# An antibody Fv against a Bradyrhizobium DUF6894 protein

The binder covers a patch of a DUF6894 domain-containing protein from Bradyrhizobium where a helix lies beside strands and their adjoining loops. This surface mixes hydrophobic side chains with charged ones, many of them acidic.

Target sequence: MPRFYFDLRDGDKLAVDEEGLELPDIGAVQAEAAISLADMARDAVHSTPLVRNGHRMAIEVRDDAGPVMQVRFSFEVETRKH

Starting Fv: VH: QVQLQESGPGLVAPSQSLSITCTVSGFSFTDYDFNWVRQPPGKGLEWLGMILRNGKRSYNSALKSRLSISKDNSKSQVFLKMNSLHTDDTARYYCARERYLIMDYWGQGTTLTVSS VL: DIVLTQSPASLSASVGETVTITCRASGNIDGNLAWYQQKQGKSPQLLVYSASNLADGVPSRFSGSGSGTQYSLKINSLQPEDFGSYYCQHYDLISSTFGGGTKLEIK

In silico complex, binder last:
């Protein structure tokens, strides 16, 4: 099975995945990245005062040939008046 | 009841490797992230690294070349490995459960002494 | 990398007094700061997260405040059990760092 590396992005900081994970196809890769990002976002919302204050969160996926995909978190609050 | 228990070799010679095991109980192991923190005698806390619930890792940049964190979901265990030990690595080593980016439960720690 | 500087490094105070411990960050951390208490011979315990939110079971005499690069932990009406060391922590999704600590002695 191909091996994919899931780098964790938080703003300017990057945690490089040096071990990777063997997955059968791109659908499995996307699911893994999306689940990981959802977990990160849930934790950040609970314990950070301003989730949308310019902090960027992403999972940056690569294989031996280079970049494969990125999954990004975007949080917007629109306040409305009557 | 949430419990984390560290176990390690106690005494190790310089240039050798450290392996410490954190065994946990009282909660669903796969739902949480885990951190390793050390404390040299009489000094402050130093973050070593973490393993996320999905198995991804992040390390203290100053120690990254010597650290490896892993886990075994079936045994509810987290592992810390540190290579090329120095006497400066003498410390109490803690594992801590992370929920919502914060360390809400800590083990009692295990002491490592690096000495000839 | 963010560096946290705690002050004072140590202080002594009497039971019933109010003390404030400060934590200064080398850059804006947007309130992503926690406080831990460590009694001698024990593991650290979480007191405050998100700069000002008390963890469950923490007495209301503890309070956290601050924004940007400057943060404080305030202990009103000190009790004998408050003796120990206090650490601030900056956290984000993939990293953590601790301040140097403040040792609180009760006299």
């Amino acid at each position: 099975m191909p091996r994919f590396y899931f780098d964790l992005r938080d703003g300017d900081k990057l945690a490089v995945d040096e071990e990777g994970l063997e997955l059968p196809d791109i659908g499995a890769v996307q699911a893994e990245a999306a689940i990981s990002l959802a977990d990160m976002a849930r934790d950040a919302v609970h314990s950070t005062p301003l989730v949308r204050n310019g902090h960027r969160m992403a999972i940056e996926v690569r294989d031996d040939a280079g970049p494969v995909m990125q999954v990004r978190f975007s949080f917007e609050v629109e306040t409305r008046k009557h | 009841q949430v419990q984390l228990q560290e176990s390690g070799p106690g005494l190790v010679a310089p240039s050798q490797s450290l392996s410490i095991t954190c065994t946990v109980s009282g909660f669903s192991f796969t739902d949480y992230d885990f951190n390793w923190v050390r404390q040299p005698p009489g000094k402050g806390l130093e973050w070593l690294g973490m393993i996320l619930r999905n198995g991804k890792r992040s390390y203290n940049s100053a120690l990254k070349s010597r650290l490896s964190i892993s886990k075994d979901n079936s045994k509810s265990q987290v592992f810390l490995k540190m290579n090329s030990l120095h006497t400066d690595d003498t410390a109490r080593y803690y594992c801590a459960r992370e929920r919502y980016l914060i360390m809400d439960y800590w083990g009692q720690g295990t002491t490592l002494t690096v000495s000839s | 990398d963010i560096v946290l500087t705690q002050s004072p490094a140590s202080l002594s105070a009497s039971v019933g007094e109010t003390v404030t411990i400060t934590c200064r960050a080398s850059g804006n951390i947007d309130g992503n700061l926690a406080w831990y208490q460590q009694k001698q011979g024990k593991s650290p315990q979480l007191l405050v997260y998100s700069a000002s939110n008390l963890a469950d079971g923490v007495p209301s005499r503890f309070s956290g405040s601050g924004s940007g690069t400057q943060y404080s932990l305030k202990i009103n009406s000190l009790q004998p059990e408050d003796f120990g060391s206090y650490y601030c922590q900056h956290y984000d999704l993939i990293s953590s760092t601790f301040g140097g600590g403040t040792k609180l002695e009760i006299k």

Numbering runs sequentially along each chain, without an antibody numbering scheme. All structures and outcomes here are computed, and none has been tested experimentally. Each variant is built on and compared with the best design so far, the incumbent.

## CDR-H2 and CDR-L1

The first variant pairs heavy-chain L52F with light-chain D30Y. L52 rests on target L8, while D30 grazes target P49. What the pair does, in the prediction, is boost binding, so both mutations carry forward. F52 stays on L8, Y30 lies against target R52, and nearby binder residues reach target L50. Added nonpolar contact may help, though neither mutation can be credited alone.

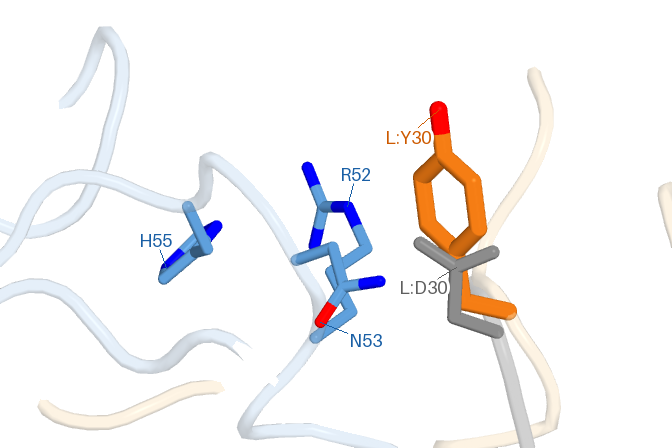
Light-chain D30Y near target R52, N53 and H55, with the old side chain gray, the new one orange and target residues blue. Here and below, any dashes link polar atoms that lie close in one sampled model; a bond that most other predictions lack is treated as absent in the text.

## CDR-H2 along the target's strands

Heavy-chain K56P replaces a lysine lying against target F6. By the model's reckoning, this variant is a stronger binder, and it becomes the incumbent. P56 sits on target L8 and A15, heavy-chain F52 adds target A15 and M40, and heavy-chain R57 forms a backbone-to-backbone hydrogen bond with target V16. Proline restricts backbone rotation, so it plausibly holds the loop in a shape that fits the strand.

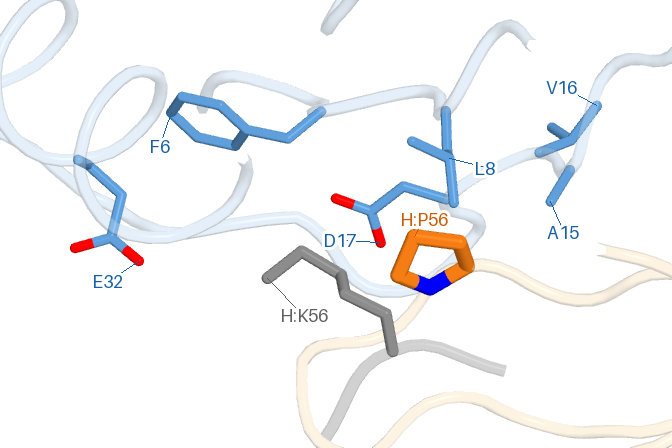
Heavy-chain K56P near target F6, L8, A15 and V16.

Next come heavy-chain P56F and light-chain I94F. P56 covers target L8 and A15, and I94 lies across target L8, D10, K13, L14 and A15. The pair is expected to lower affinity. F56 spreads over target F6, L8, L21, E32, S36 and I59, and F94 trades L14 for R9. Heavy-chain R57 loses its backbone bond to target V16, suggesting that the bulk comes at the expense of fit.

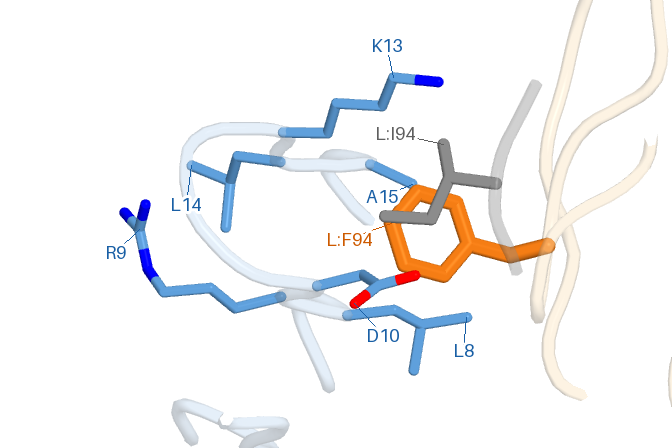
Light-chain I94F near target L8, R9, D10, K13, L14 and A15.

Heavy-chain P56D puts a charge where proline meets target L8 and A15. Taken on its own, it is predicted to strongly disfavor binding. D56 hydrogen-bonds to the L8 backbone but sits close to target D17. Repulsion between the acids probably compounds the loss of proline's rigidity.

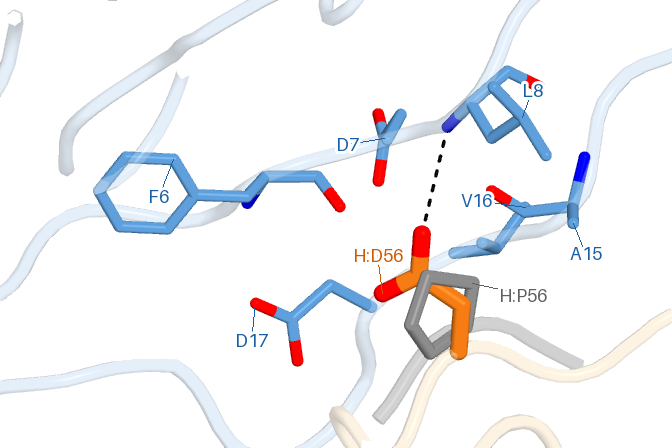
Heavy-chain P56D near target L8, A15, V16 and D17.

Heavy-chain N54G/P56T replaces both that proline and an asparagine hydrogen-bonded to target S36. With these mutations, the modelled binder holds the target far less tightly. G54 makes no lasting contact, T56 touches target L8 and D17, and the backbone bond to target V16 disappears. Either mutation could loosen the loop.

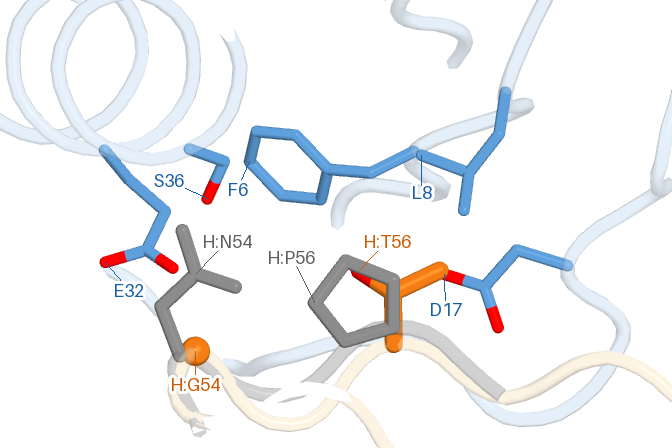
Heavy-chain N54G/P56T near target L8, D17 and S36, with the old binder laid onto the new pose.

Heavy-chain P56I comes with light-chain N32I, changing the residues on target L8 and A15 and on target T48, respectively. What they do, basically, is sharply reduce predicted binding. I56 contacts target F6 and M40 instead, I32 only brushes T48, and the backbone bond to target V16 again breaks. Hydrophobicity alone seems a poor substitute for proline, although N32I may share the blame.

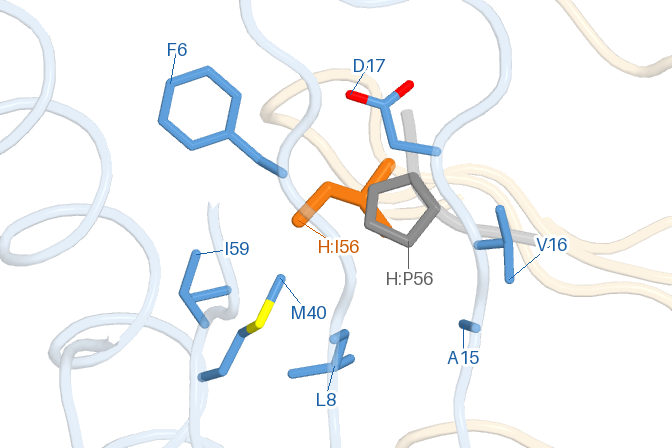
Heavy-chain P56I near target F6, L8, A15 and M40.

Heavy-chain P56V/I102S alters the proline on target L8 and A15 and a CDR-H3 isoleucine that skims target S47. By the model's reckoning, this variant is a much weaker binder. The model cannot place it reliably, so there are no trustworthy contacts to explain the result.

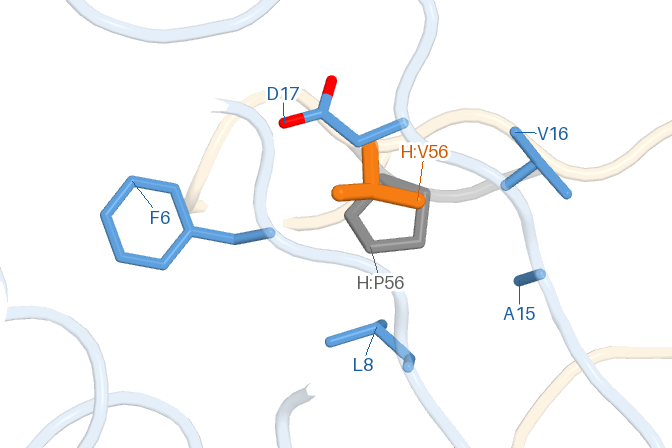
Heavy-chain P56V near target L8, A15 and V16.

Heavy-chain G55V is paired with light-chain I94M. G55 lightly touches target V16, D17 and E18, while I94 spans the target strands from L8 to A15. These mutations are expected to lower affinity. M94 keeps isoleucine's contacts and adds target R9, but V55 meets target F6, the pose shifts, and hydrogen bonds to target S36 and V16 vanish. The loop may need a backbone shape that glycine adopts more easily.

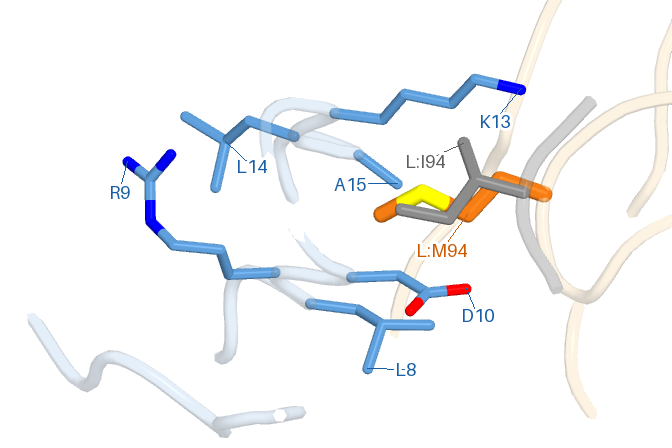
Light-chain I94M near target L8, R9, D10, K13, L14 and A15.

Heavy-chain P56M and light-chain I94L change two residues that both rest on target L8 and A15. Taken together, they are predicted to disfavor binding. L94 touches the same residues as isoleucine, and M56 reaches widely, including target F6, M40 and I59, while light-chain L93 stops resting against target D10. Extra contacts again seem not to make up for proline, though I94L could also carry a cost.

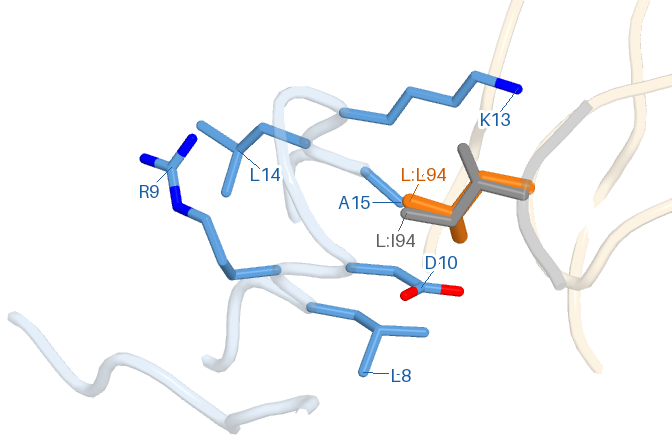
Light-chain I94L near target L8, D10, K13, L14 and A15.

Heavy-chain F52A comes with light-chain N53S. F52 covers target L8, A15 and M40, whereas N53 has no consistent target contact. With this pair, the binder is predicted to bind more tightly, and both mutations join the incumbent. A52 scarcely reaches L8 and S53 stays off the target, but heavy-chain P56 gains target D17, heavy-chain L101 gains target D43, and light-chain Y49 gains target S47. Removing the ring may let the loops settle, so the earlier gain with L52F need not have come from phenylalanine.

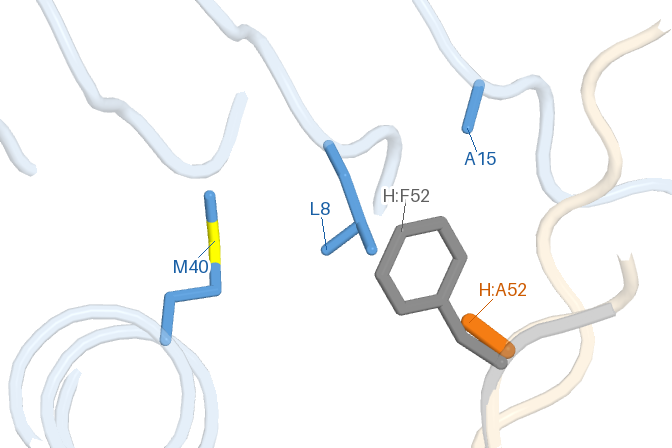
Heavy-chain F52A near target L8, A15 and M40.

Heavy-chain R57Y/S58T changes an arginine salt-bridged to target E18 and E19 and a serine resting on target A15. What this does, in the model, is reduce binding. Y57 keeps the backbone bond to target V16 and hydrogen-bonds to E18, but a neutral side chain cannot form salt bridges. Their loss is the likely cost, along with T58's fainter contact with A15.

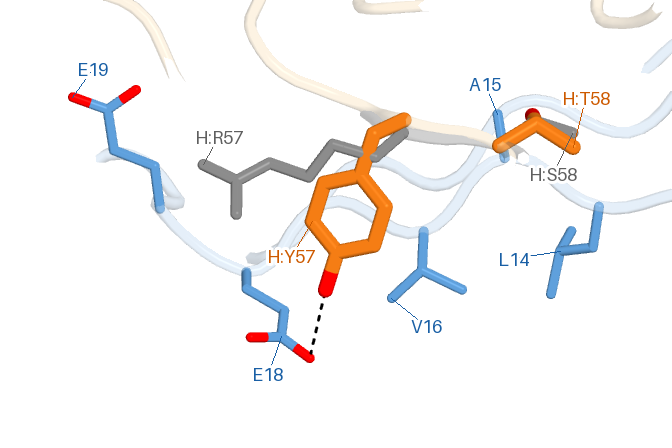
Heavy-chain R57Y/S58T near target A15, V16, E18 and E19.

## CDR-L3, CDR-H3 and the neighboring loops

Light-chain D92V/S95E alters two partners of target K13. D92 forms a salt bridge with it, while lying near the like-charged target D10, and S95 hydrogen-bonds to it. By the model's reckoning, this variant is a weaker binder. V92 hardly contacts D10, and light-chain E95 and D1 now form salt bridges with K13. The contacts do not clearly explain the decline, though where the acid sits may matter.

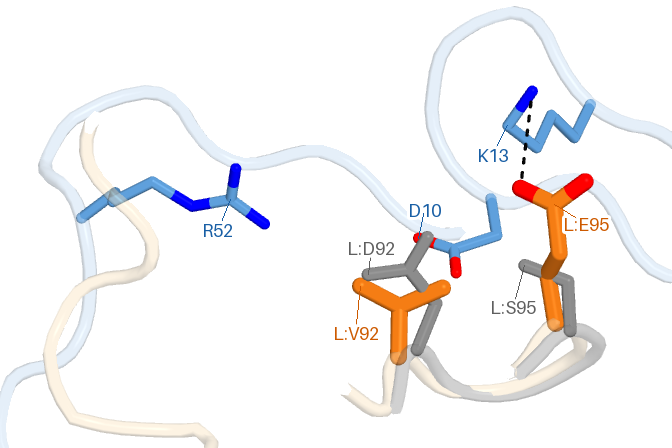
Light-chain D92V/S95E near target D10 and K13.

Heavy-chain Y100P is paired with light-chain Y30N. Y100 lies on target D43 and H46 with a backbone hydrogen bond to target S47, and Y30 lies on target R52. The pair is expected to lower affinity. P100 keeps the same partners, while N30 leaves R52 and only grazes target P49. Losing either ring's broad surface could be responsible.

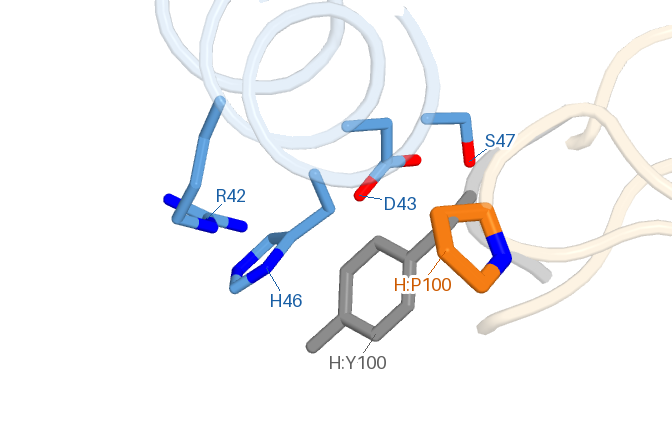
Heavy-chain Y100P near target D43, H46 and S47.

Heavy-chain G55K replaces the glycine that now skims target V16, D17 and E19. Taken on its own, it is predicted to disfavor binding. K55 forms a salt bridge with E19, yet heavy-chain P56 loses target D17 and light-chain Y49 loses target S47. As with valine, a side chain here may disturb the loop, even when its charge suits the target.

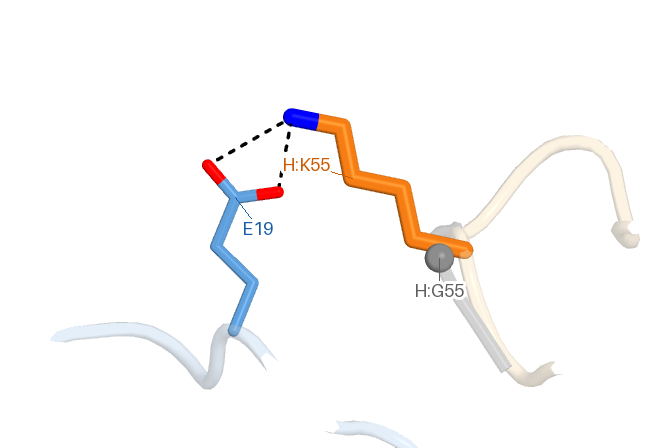
Heavy-chain G55K near target E19.

Light-chain D92L/I94T replaces the aspartate paired with target K13 and the isoleucine spanning the strands. With these mutations, the binder is predicted to bind far less tightly. L92 rests on target D10, T94 keeps only target L8 and A15, and light-chain S95 loses its hydrogen bond to K13. A new salt bridge from light-chain D1 to K13 seemingly cannot offset the lost bonds and hydrophobic cover.

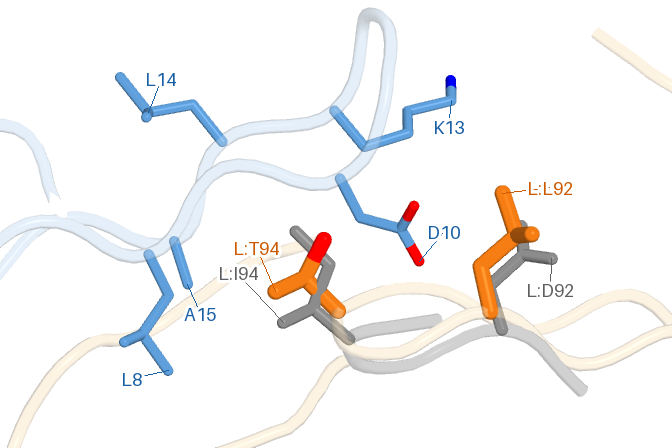
Light-chain D92L/I94T near target L8, D10, K13 and A15.

Heavy-chain I102L reshapes a side chain that only brushes target S47. What I102L does, basically, is boost predicted binding, and it is kept. L102 now rests against S47, probably because leucine branches farther from the backbone and fits better. Heavy-chain D33 also no longer sits near the like-charged target D43, but that happens in some less favorable variants too.

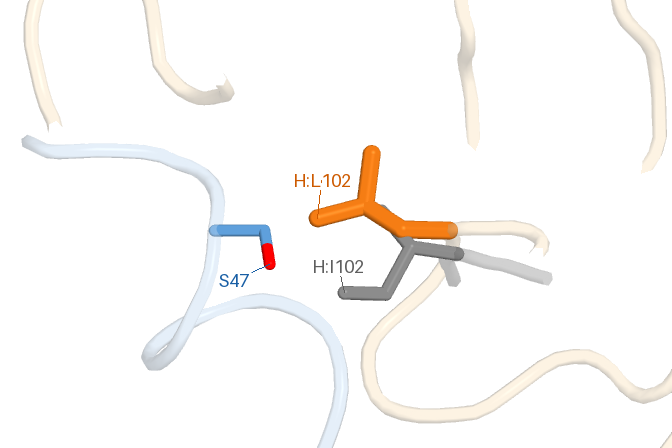
Heavy-chain I102L near target S47.

## The interface as a whole

The best design carries heavy-chain L52A/K56P/I102L and light-chain D30Y/N53S. It is predicted to bind far better than the starting Fv, with a confidently modelled interface.

Final Fv: VH: QVQLQESGPGLVAPSQSLSITCTVSGFSFTDYDFNWVRQPPGKGLEWLGMIARNGPRSYNSALKSRLSISKDNSKSQVFLKMNSLHTDDTARYYCARERYLLMDYWGQGTTLTVSS VL: DIVLTQSPASLSASVGETVTITCRASGNIYGNLAWYQQKQGKSPQLLVYSASSLADGVPSRFSGSGSGTQYSLKINSLQPEDFGSYYCQHYDLISSTFGGGTKLEIK

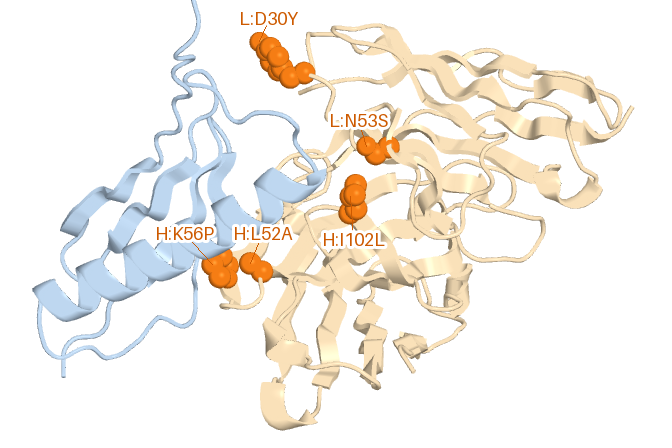
The final complex, with the target pale blue, the binder pale orange and side chains that differ from the start as orange spheres.

Along the target's strands, the predictions favor a well-shaped CDR-H2. Heavy-chain P56 covers target L8 and A15, with glycine at 55 and room for a small residue at 52. Heavy-chain R57 bonds to the target V16 backbone and offers positive charge to target E18 and E19. From the light chain, hydrophobic L93 covers target M40 and M57, I94 spans the strands, and D92 and S95 hold target K13, although the evidence at 92, 94 and 95 comes only from paired mutations.

At the helix, heavy-chain R53 pairs with target D43. Target S47 takes backbone hydrogen bonds from light-chain S50 and Y91, another from heavy-chain Y100, and nonpolar contact from heavy-chain L102.

The predictions argue against replacing heavy-chain P56, especially with an acid beside target D17, against a side chain at heavy-chain 55, and against giving up the native charge pairs of heavy-chain R57 and light-chain D92. Extra bulk or a new salt bridge is no assurance of improvement on this surface, where loop fit appears to count for more.